# Tuning a nanobody against a Ralstonia insidiosa OmpA family protein

The target was an OmpA family protein from Ralstonia insidiosa, possibly a single domain of it, and the binder was a 124-residue nanobody.

Target sequence: MEIVEAAPPSIDLDVPFAFNSARLESDARDVLDELGKALVSNELQNSRFAIEGHTDVRGSDRYNQRLSEERARMVVQFLEQRYRIPAKRLVVAGYGSSRLKNQAQPDAAENRRVVVRRLDD

Starting nanobody: QVQLQESGGGLEQAGDSLRLSCAASGLKHSIGVFGWFRQAPGKEREFVAYILTLFGVTYYTNSVKGRFTISRDNAKNTVYLQMNSLKPEDTAVYYCARSSRYDGLLSPEDYAYWGQGTQVTVSS

Here is the predicted structure of the unmutated complex.
């Protein structure tokens, strides 16, 4: 028996960061502005979200864990400062390279992403 | 430049189903609001449904609730309108639209980009 699942509770975002850095590049503001606008909409303003950082496999596991956490934190900071989204609505998480999107190509750019996950009420 | 292209329209009998597609190109990211509108001959363009692509939040006009489903494919930047239990009153040109706004959304002026439309005809 197969159950048809509802839409996924998460979305992958390609948020540009500077090389080996948590610094947001100028292109990141476009996608983060759209995210911020959506999160303050009447439809979503009462929901909580995890902001999850992910890397490819290059570098050590410890380094990637820290980088992914700091990248997620910078996204949250942007949303708090520009859209006044309360910190309690946004949970920071980093997973380094432990949750690759493309396991067949561990160095692929699509592994370097931010995932926004809707949390249960 | 954002471009929207509808497809899937056609002639159906009352009670049948039809699935419309709206392919979007020129988008910088997958976050947004897409809507479906329709225009019957001699009438103004009217709201059918919208979806916020972030988490698939949807809203429908009353006359289609329970019969129509708006959905999306994030990988392809494609939005769908599944139309079940079609009625002759559903006959119209169906338009896909995209908004840069996340409020209002029930009127054509809330949407900045429009497709060319696809004809749906439902015979009794």

All structures and binding outcomes here were computed, and none was measured. Residues are numbered sequentially along each chain, not by an antibody scheme.

The starting nanobody used all three binding loops. In CDR1, K28 formed a salt bridge with target D30, H29 lay against target E34, and I31 touched target L13, E34 and L35. In CDR2, Y50, L52 and V57 gathered around target E43, while L54 and F55 covered a largely hydrophobic patch including target I11, L44, F49 and V116. From CDR3, Y102 hydrogen-bonded to target E34 and rested on target K37, A38 and S41.

Each variant was compared with its parent, the best design up to that point.

## 1. K28E, Y50G and L52I

With K28E, Y50G and L52I, the binder was predicted to bind less avidly. No reliable pose emerged, so the explanation is an inference from the parent. Glutamate would face target D30 with a like charge, and glycine would lose the hydrogen bond to target E43.

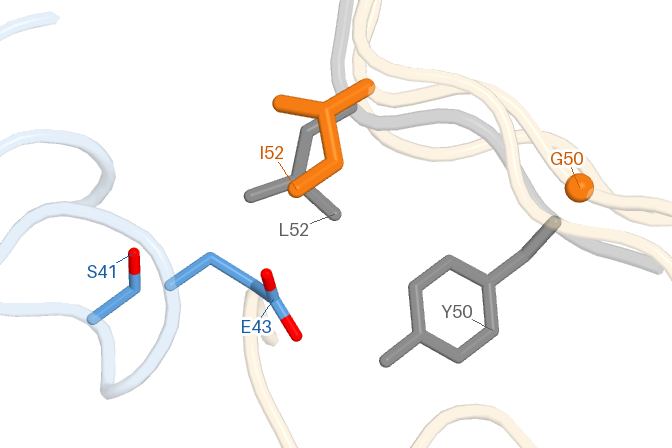
L52I and Y50G near target S41 and E43, with old side chains gray, new ones orange and target residues blue. Dashes in these pictures mark polar contacts in a single prediction; the text goes by what most predictions agree on, which may be fewer bonds.

## 2. R101Q

Were R101Q adopted, the target was expected to be held about equally tightly. Neither side chain made steady contact from this CDR3 position, which probably explains why losing the charge mattered little.

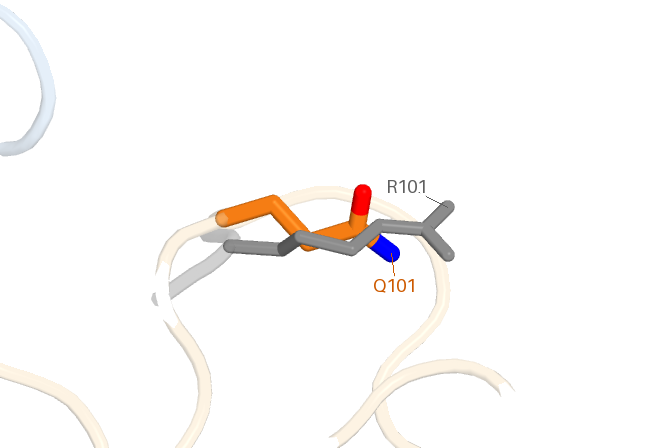
R101Q, with no target residue close enough to be drawn.

## 3. G56W

In our computational screen, G56W was predicted to leave binding essentially unchanged. Glycine had no stable contact, whereas tryptophan reached target E5, A7 and P8. Binder V57 also gained target L44, but binder L52 lost target E43, so gains and losses may have cancelled.

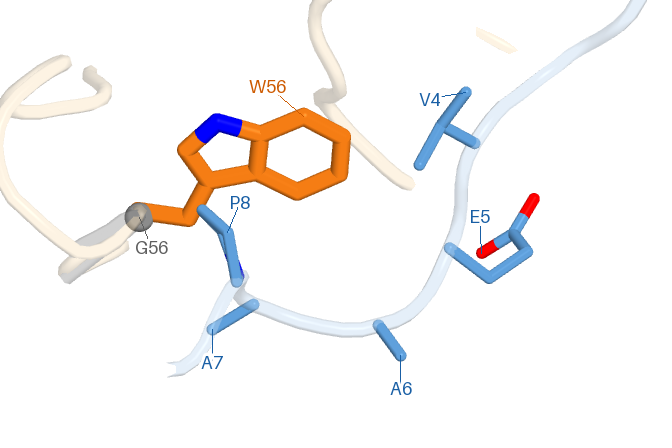
G56W beside target V4, E5, A6, A7 and P8.

## 4. L52I

Predicted binding under L52I was preserved. Isoleucine leaned on target E43 as leucine had, although binder Y50 lost its hydrogen bond there. This tolerance suggests that the first variant suffered mainly from its other swaps.

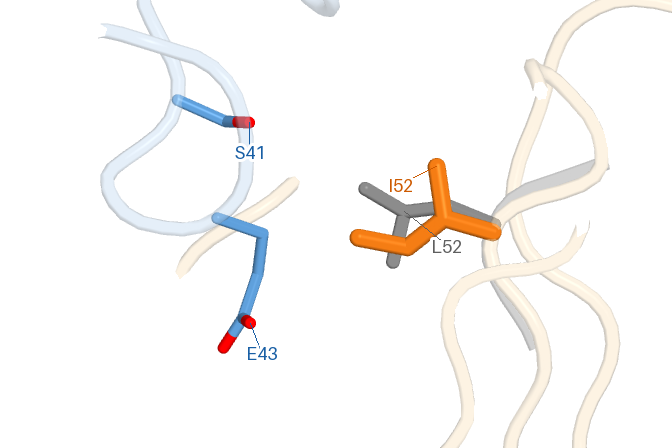
L52I next to target S41 and E43.

## 5. F55Y

With F55Y, the binder was expected to bind less avidly. Phenylalanine had nestled among target P9, S10, L44, F49, V116 and R118, and the variant could not be placed with confidence. Tyrosine adds only a hydroxyl, which this mostly nonpolar site may have lacked the room or a hydrogen-bond partner to accept.

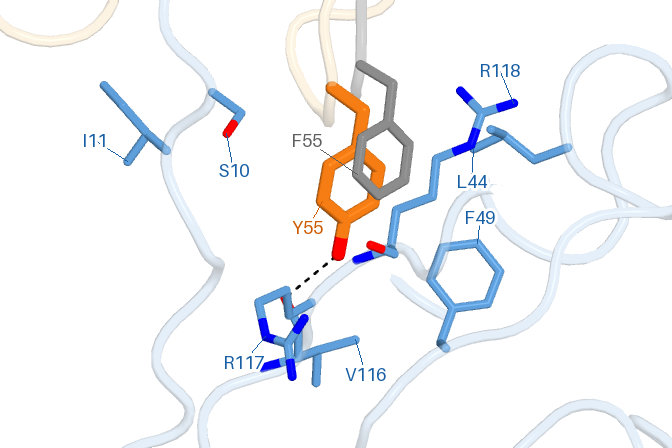
F55Y among target S10, I11, L44, F49, V116, R117 and R118.

## 6. H29Y

Were H29Y adopted, the modelled grip on the target would stay about the same. Histidine had touched target E34, while tyrosine also covered target D30 and V31 and hydrogen-bonded to D30. Binder Y50 gained packing against target E43 as well. The contacts do not explain why no benefit followed.

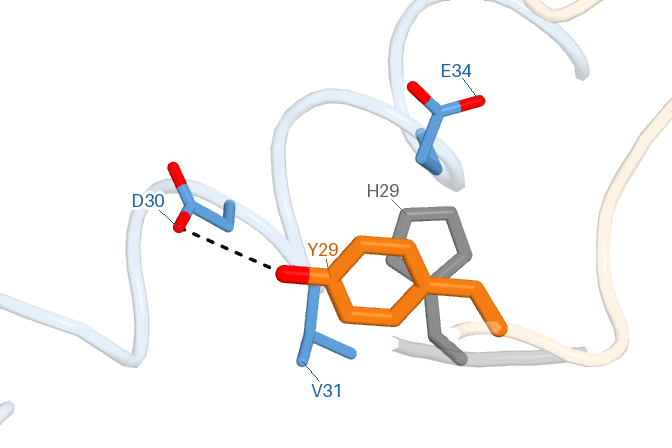
H29Y against target D30, V31 and E34.

## 7. I31Y, F55Q and Y102F

Our screen predicted that I31Y, F55Q and Y102F together would weaken binding. The pose was uncertain, and any of the swaps could have contributed. Tyrosine might crowd target E34 and L35, glutamine put a polar group where F55 had met hydrophobic residues, and phenylalanine lacked the hydroxyl with which Y102 could bond to target E34.

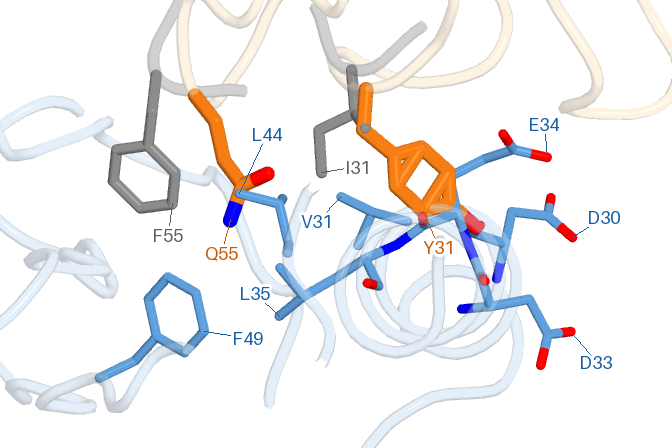
F55Q and I31Y laid onto the parent's pose, with target residues including V31, E34, L35, L44 and F49.

## 8. F55E

Computed binding under F55E was impaired, and no dependable pose was found. Glutamate removed the ring that had met target L44, F49 and V116, and burying a charge among them would probably be costly.

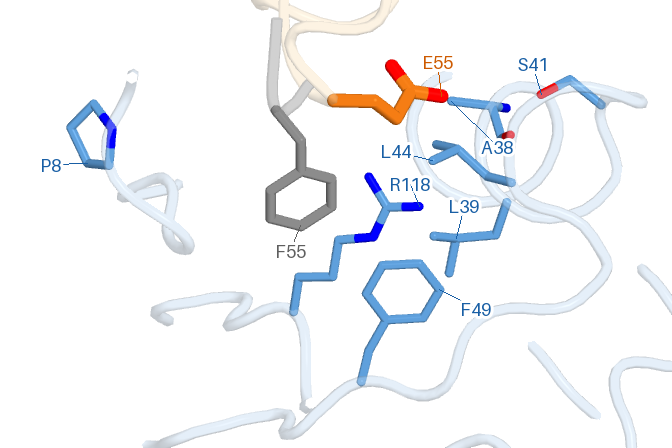
F55E laid onto the parent's pose, with target residues including P8, L39, L44, F49 and R118.

## 9. H29G, Y50G and Y102Q

With H29G, Y50G and Y102Q, the binder was predicted to attach less firmly. The swaps removed rings that had touched target E34, E43 and the stretch around K37. Lost packing and hydrogen bonds are a plausible cause, though there was no trustworthy structure to check.

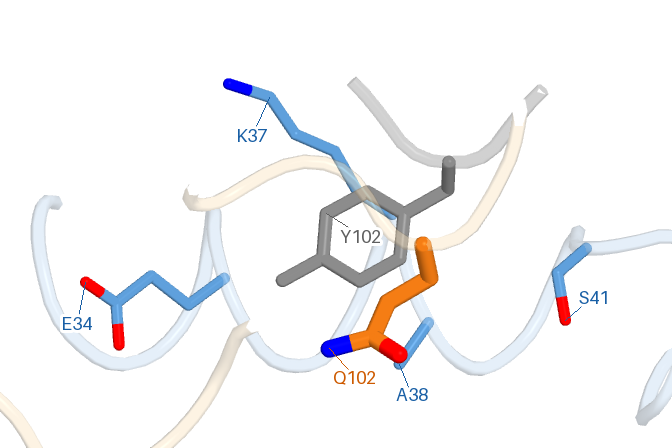
Y102Q near target E34, K37, A38 and S41.

## 10. S30N

Were S30N adopted, the target was predicted to be held about as tightly as before. Serine had only grazed target I11, while asparagine settled against it and hydrogen-bonded to the backbone of target D12. The new bond may merely have repaid the cost of shedding water. The starting design remained the parent.

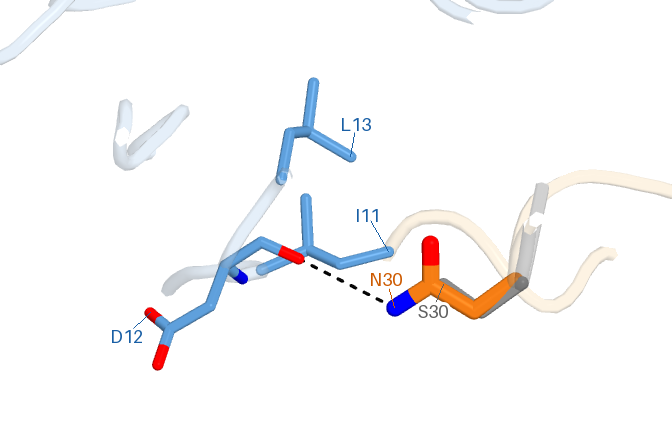
S30N beside target I11, D12 and L13.

## 11. H29Y, S100N and D110E

In our screen, H29Y, S100N and D110E were predicted to strengthen binding greatly, and this variant became the parent. Y29 spread across target D30, V31 and E34, all helical residues. Where S100 had only brushed target K37, N100 made a backbone hydrogen bond to it and lay against target E34. Binder position 110 had no steady contact before or after.

Elsewhere, binder Y50 and L52 gained packing with target E43 and L44 respectively, while binder K28 lost its salt bridge. Since H29Y alone had changed little, the gain apparently needed at least one CDR3 swap, but neither was tested singly.

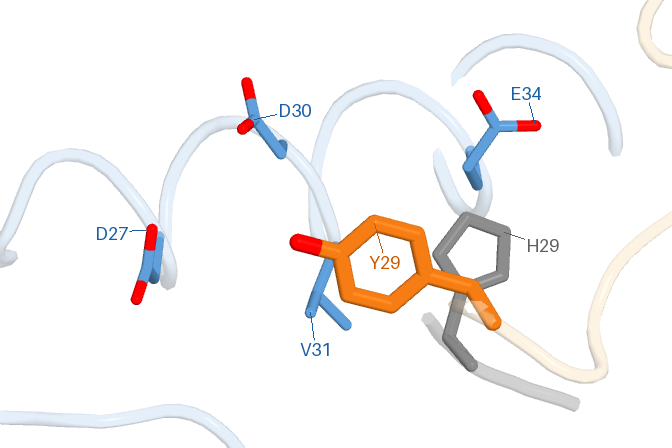
H29Y with target D27, D30, V31 and E34.

## 12. V57P

Predicted binding under V57P was improved, and the swap was carried forward. Proline kept valine's contact with target E43 and added target L44. Its ring also restricts the backbone, which may have steadied CDR2 in a suitable shape.

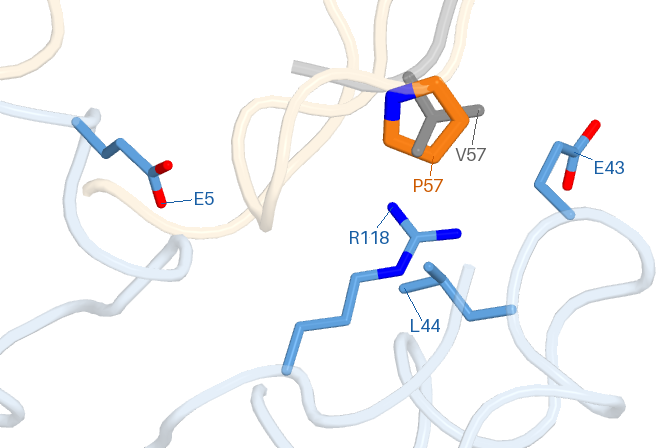
V57P near target E5, E43, L44 and R118.

## 13. I31V, L54F and N100E

With I31V, L54F and N100E, the binder was expected to bind far less avidly, and its placement was unresolved. L54 had fitted among target I11, L35, A38, L39 and L44, where phenylalanine may have been too bulky. Valine offered less surface to target E34 and L35, and E100 may have been repelled by target E34. These effects could not be separated.

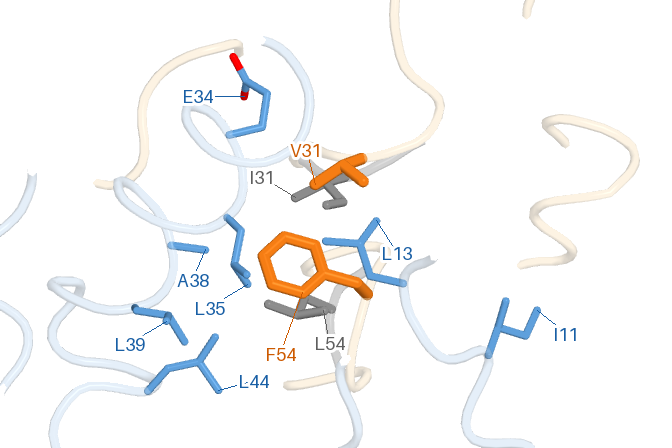
L54F and I31V among target I11, L13, E34, L35, A38, L39 and L44.

## 14. I31H, F55L and Y102V

Were I31H, F55L and Y102V adopted, the predicted hold on the target would be much weaker. The nanobody took a different pose. H31 met target V31 instead of E34 and L35, and V102 shifted to target D33, E34 and K37. L55 touched target I11, A38 and L44 but no longer reached F49, V116 or R118. Replacing both aromatic rings with smaller groups may have unseated the parent's arrangement.

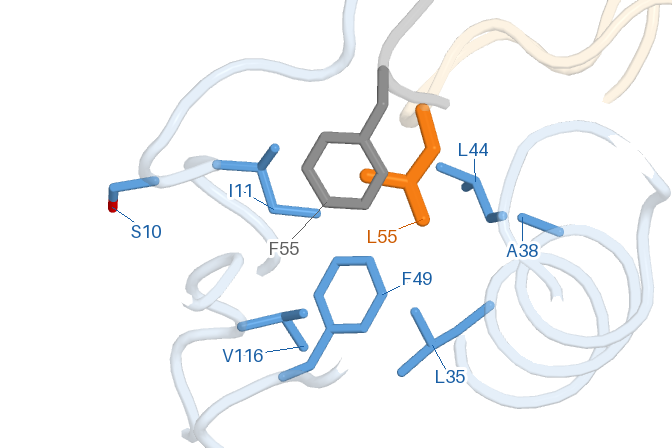
F55L with target S10, I11, L35, A38, L44, F49 and V116.

## 15. Y29H

Our screen predicted that the reversion Y29H would weaken binding. Tyrosine had touched target V31 and E34, and histidine kept both and added D30, so local contacts do not explain the drop. Binder F55 did lose target P9, perhaps reflecting a small shift. Tyrosine thus appeared useful in this parent, although it had made little difference to the starting design.

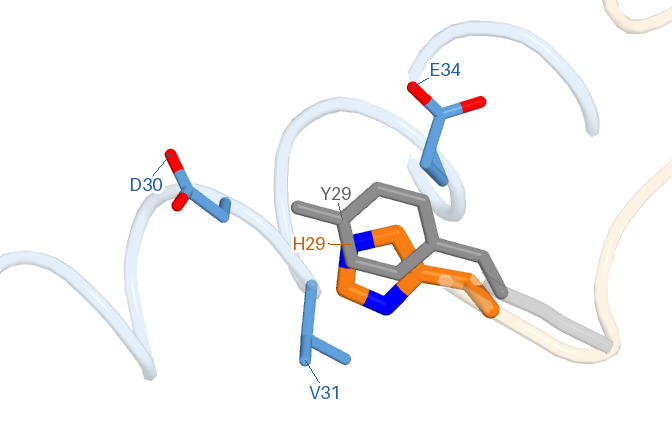
Y29H against target D30, V31 and E34.

## 16. Y29N, L52K and F55L

Computed binding under Y29N, L52K and F55L was severely impaired, with no convincing pose. Both aromatic positions lost packing surface. Lysine might seem a good partner for target E43, but L52 had also touched the nonpolar target L44, where a charge could be unwelcome. No single swap could be blamed.

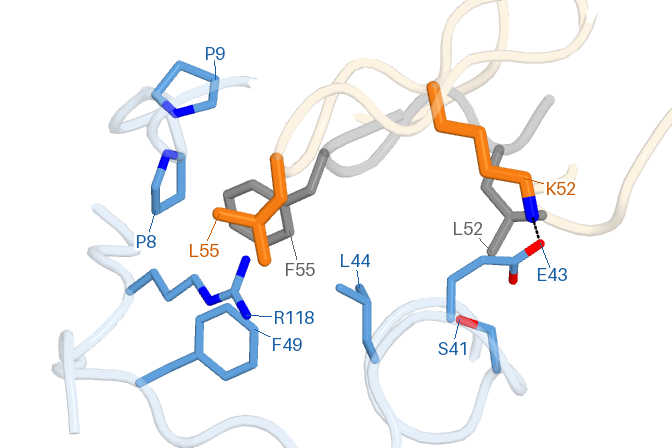
F55L and L52K near target P8, P9, S41, E43, L44, F49 and R118.

## 17. G56W and R101Q

With G56W and R101Q, the binder was predicted to bind more avidly, and both swaps were kept. Neither position had made steady contact in the parent. W56 now lay along target E5, A6, A7 and P8, while Q101 just grazed target K37. Binder L54 lost target A38, and binder F55 lost target P9.

Each swap alone had been roughly neutral in the starting design. The benefit may therefore have depended on their pairing or on intervening changes, such as the neighbouring binder P57.

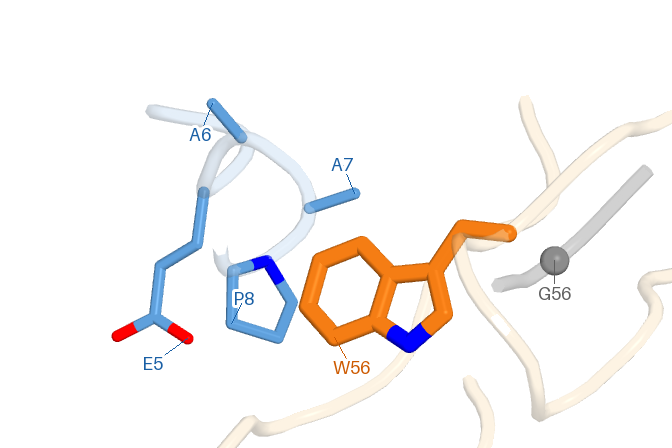
G56W along target E5, A6, A7 and P8.

## What this target wants from a binder

The best design carried H29Y, G56W, V57P, S100N, R101Q and D110E. It was predicted to bind far better than the start, with a confidently modelled interface.

Final nanobody: QVQLQESGGGLEQAGDSLRLSCAASGLKYSIGVFGWFRQAPGKEREFVAYILTLFWPTYYTNSVKGRFTISRDNAKNTVYLQMNSLKPEDTAVYYCARSNQYDGLLSPEEYAYWGQGTQVTVSS

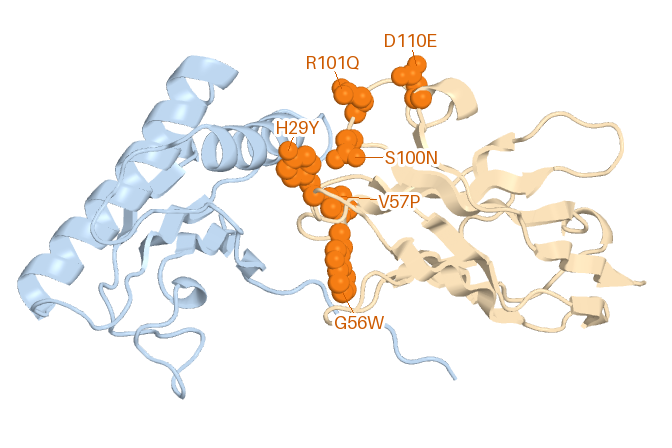
The final complex, with the target pale blue, the binder pale orange and side chains that differ from the start as orange spheres.

The predictions favor a hydrophobic CDR2 built around F55, which finally sat against target S10, I11, F49 and V116 to R118. Beside it, they favor keeping L54 against target I11 and L44, nonpolar L52 and P57 against target E43 and L44, and Y50 as a hydrogen-bond donor to target E43. A broad ring at binder position 56 suited the target loop from E5 to P8, though a gain appeared only with R101Q in the later parent.

Along the target's helical face, the favored set was aromatic Y29, aliphatic I31, a neutral, polar N100 that hydrogen-bonded to target E34 and K37, and aromatic Y102. The salt bridge from binder K28 appeared dispensable.

The predictions argue most directly against a hydroxyl or negative charge at binder position 55, and against returning to H29 in the improved design. They also disfavor combinations that stripped interface rings, enlarged binder L54 or placed glutamate near target D30 or E34, although those effects were never isolated. Extra contacts alone did not ensure better predicted binding, and a neutral swap could be worth retesting once the parent had changed.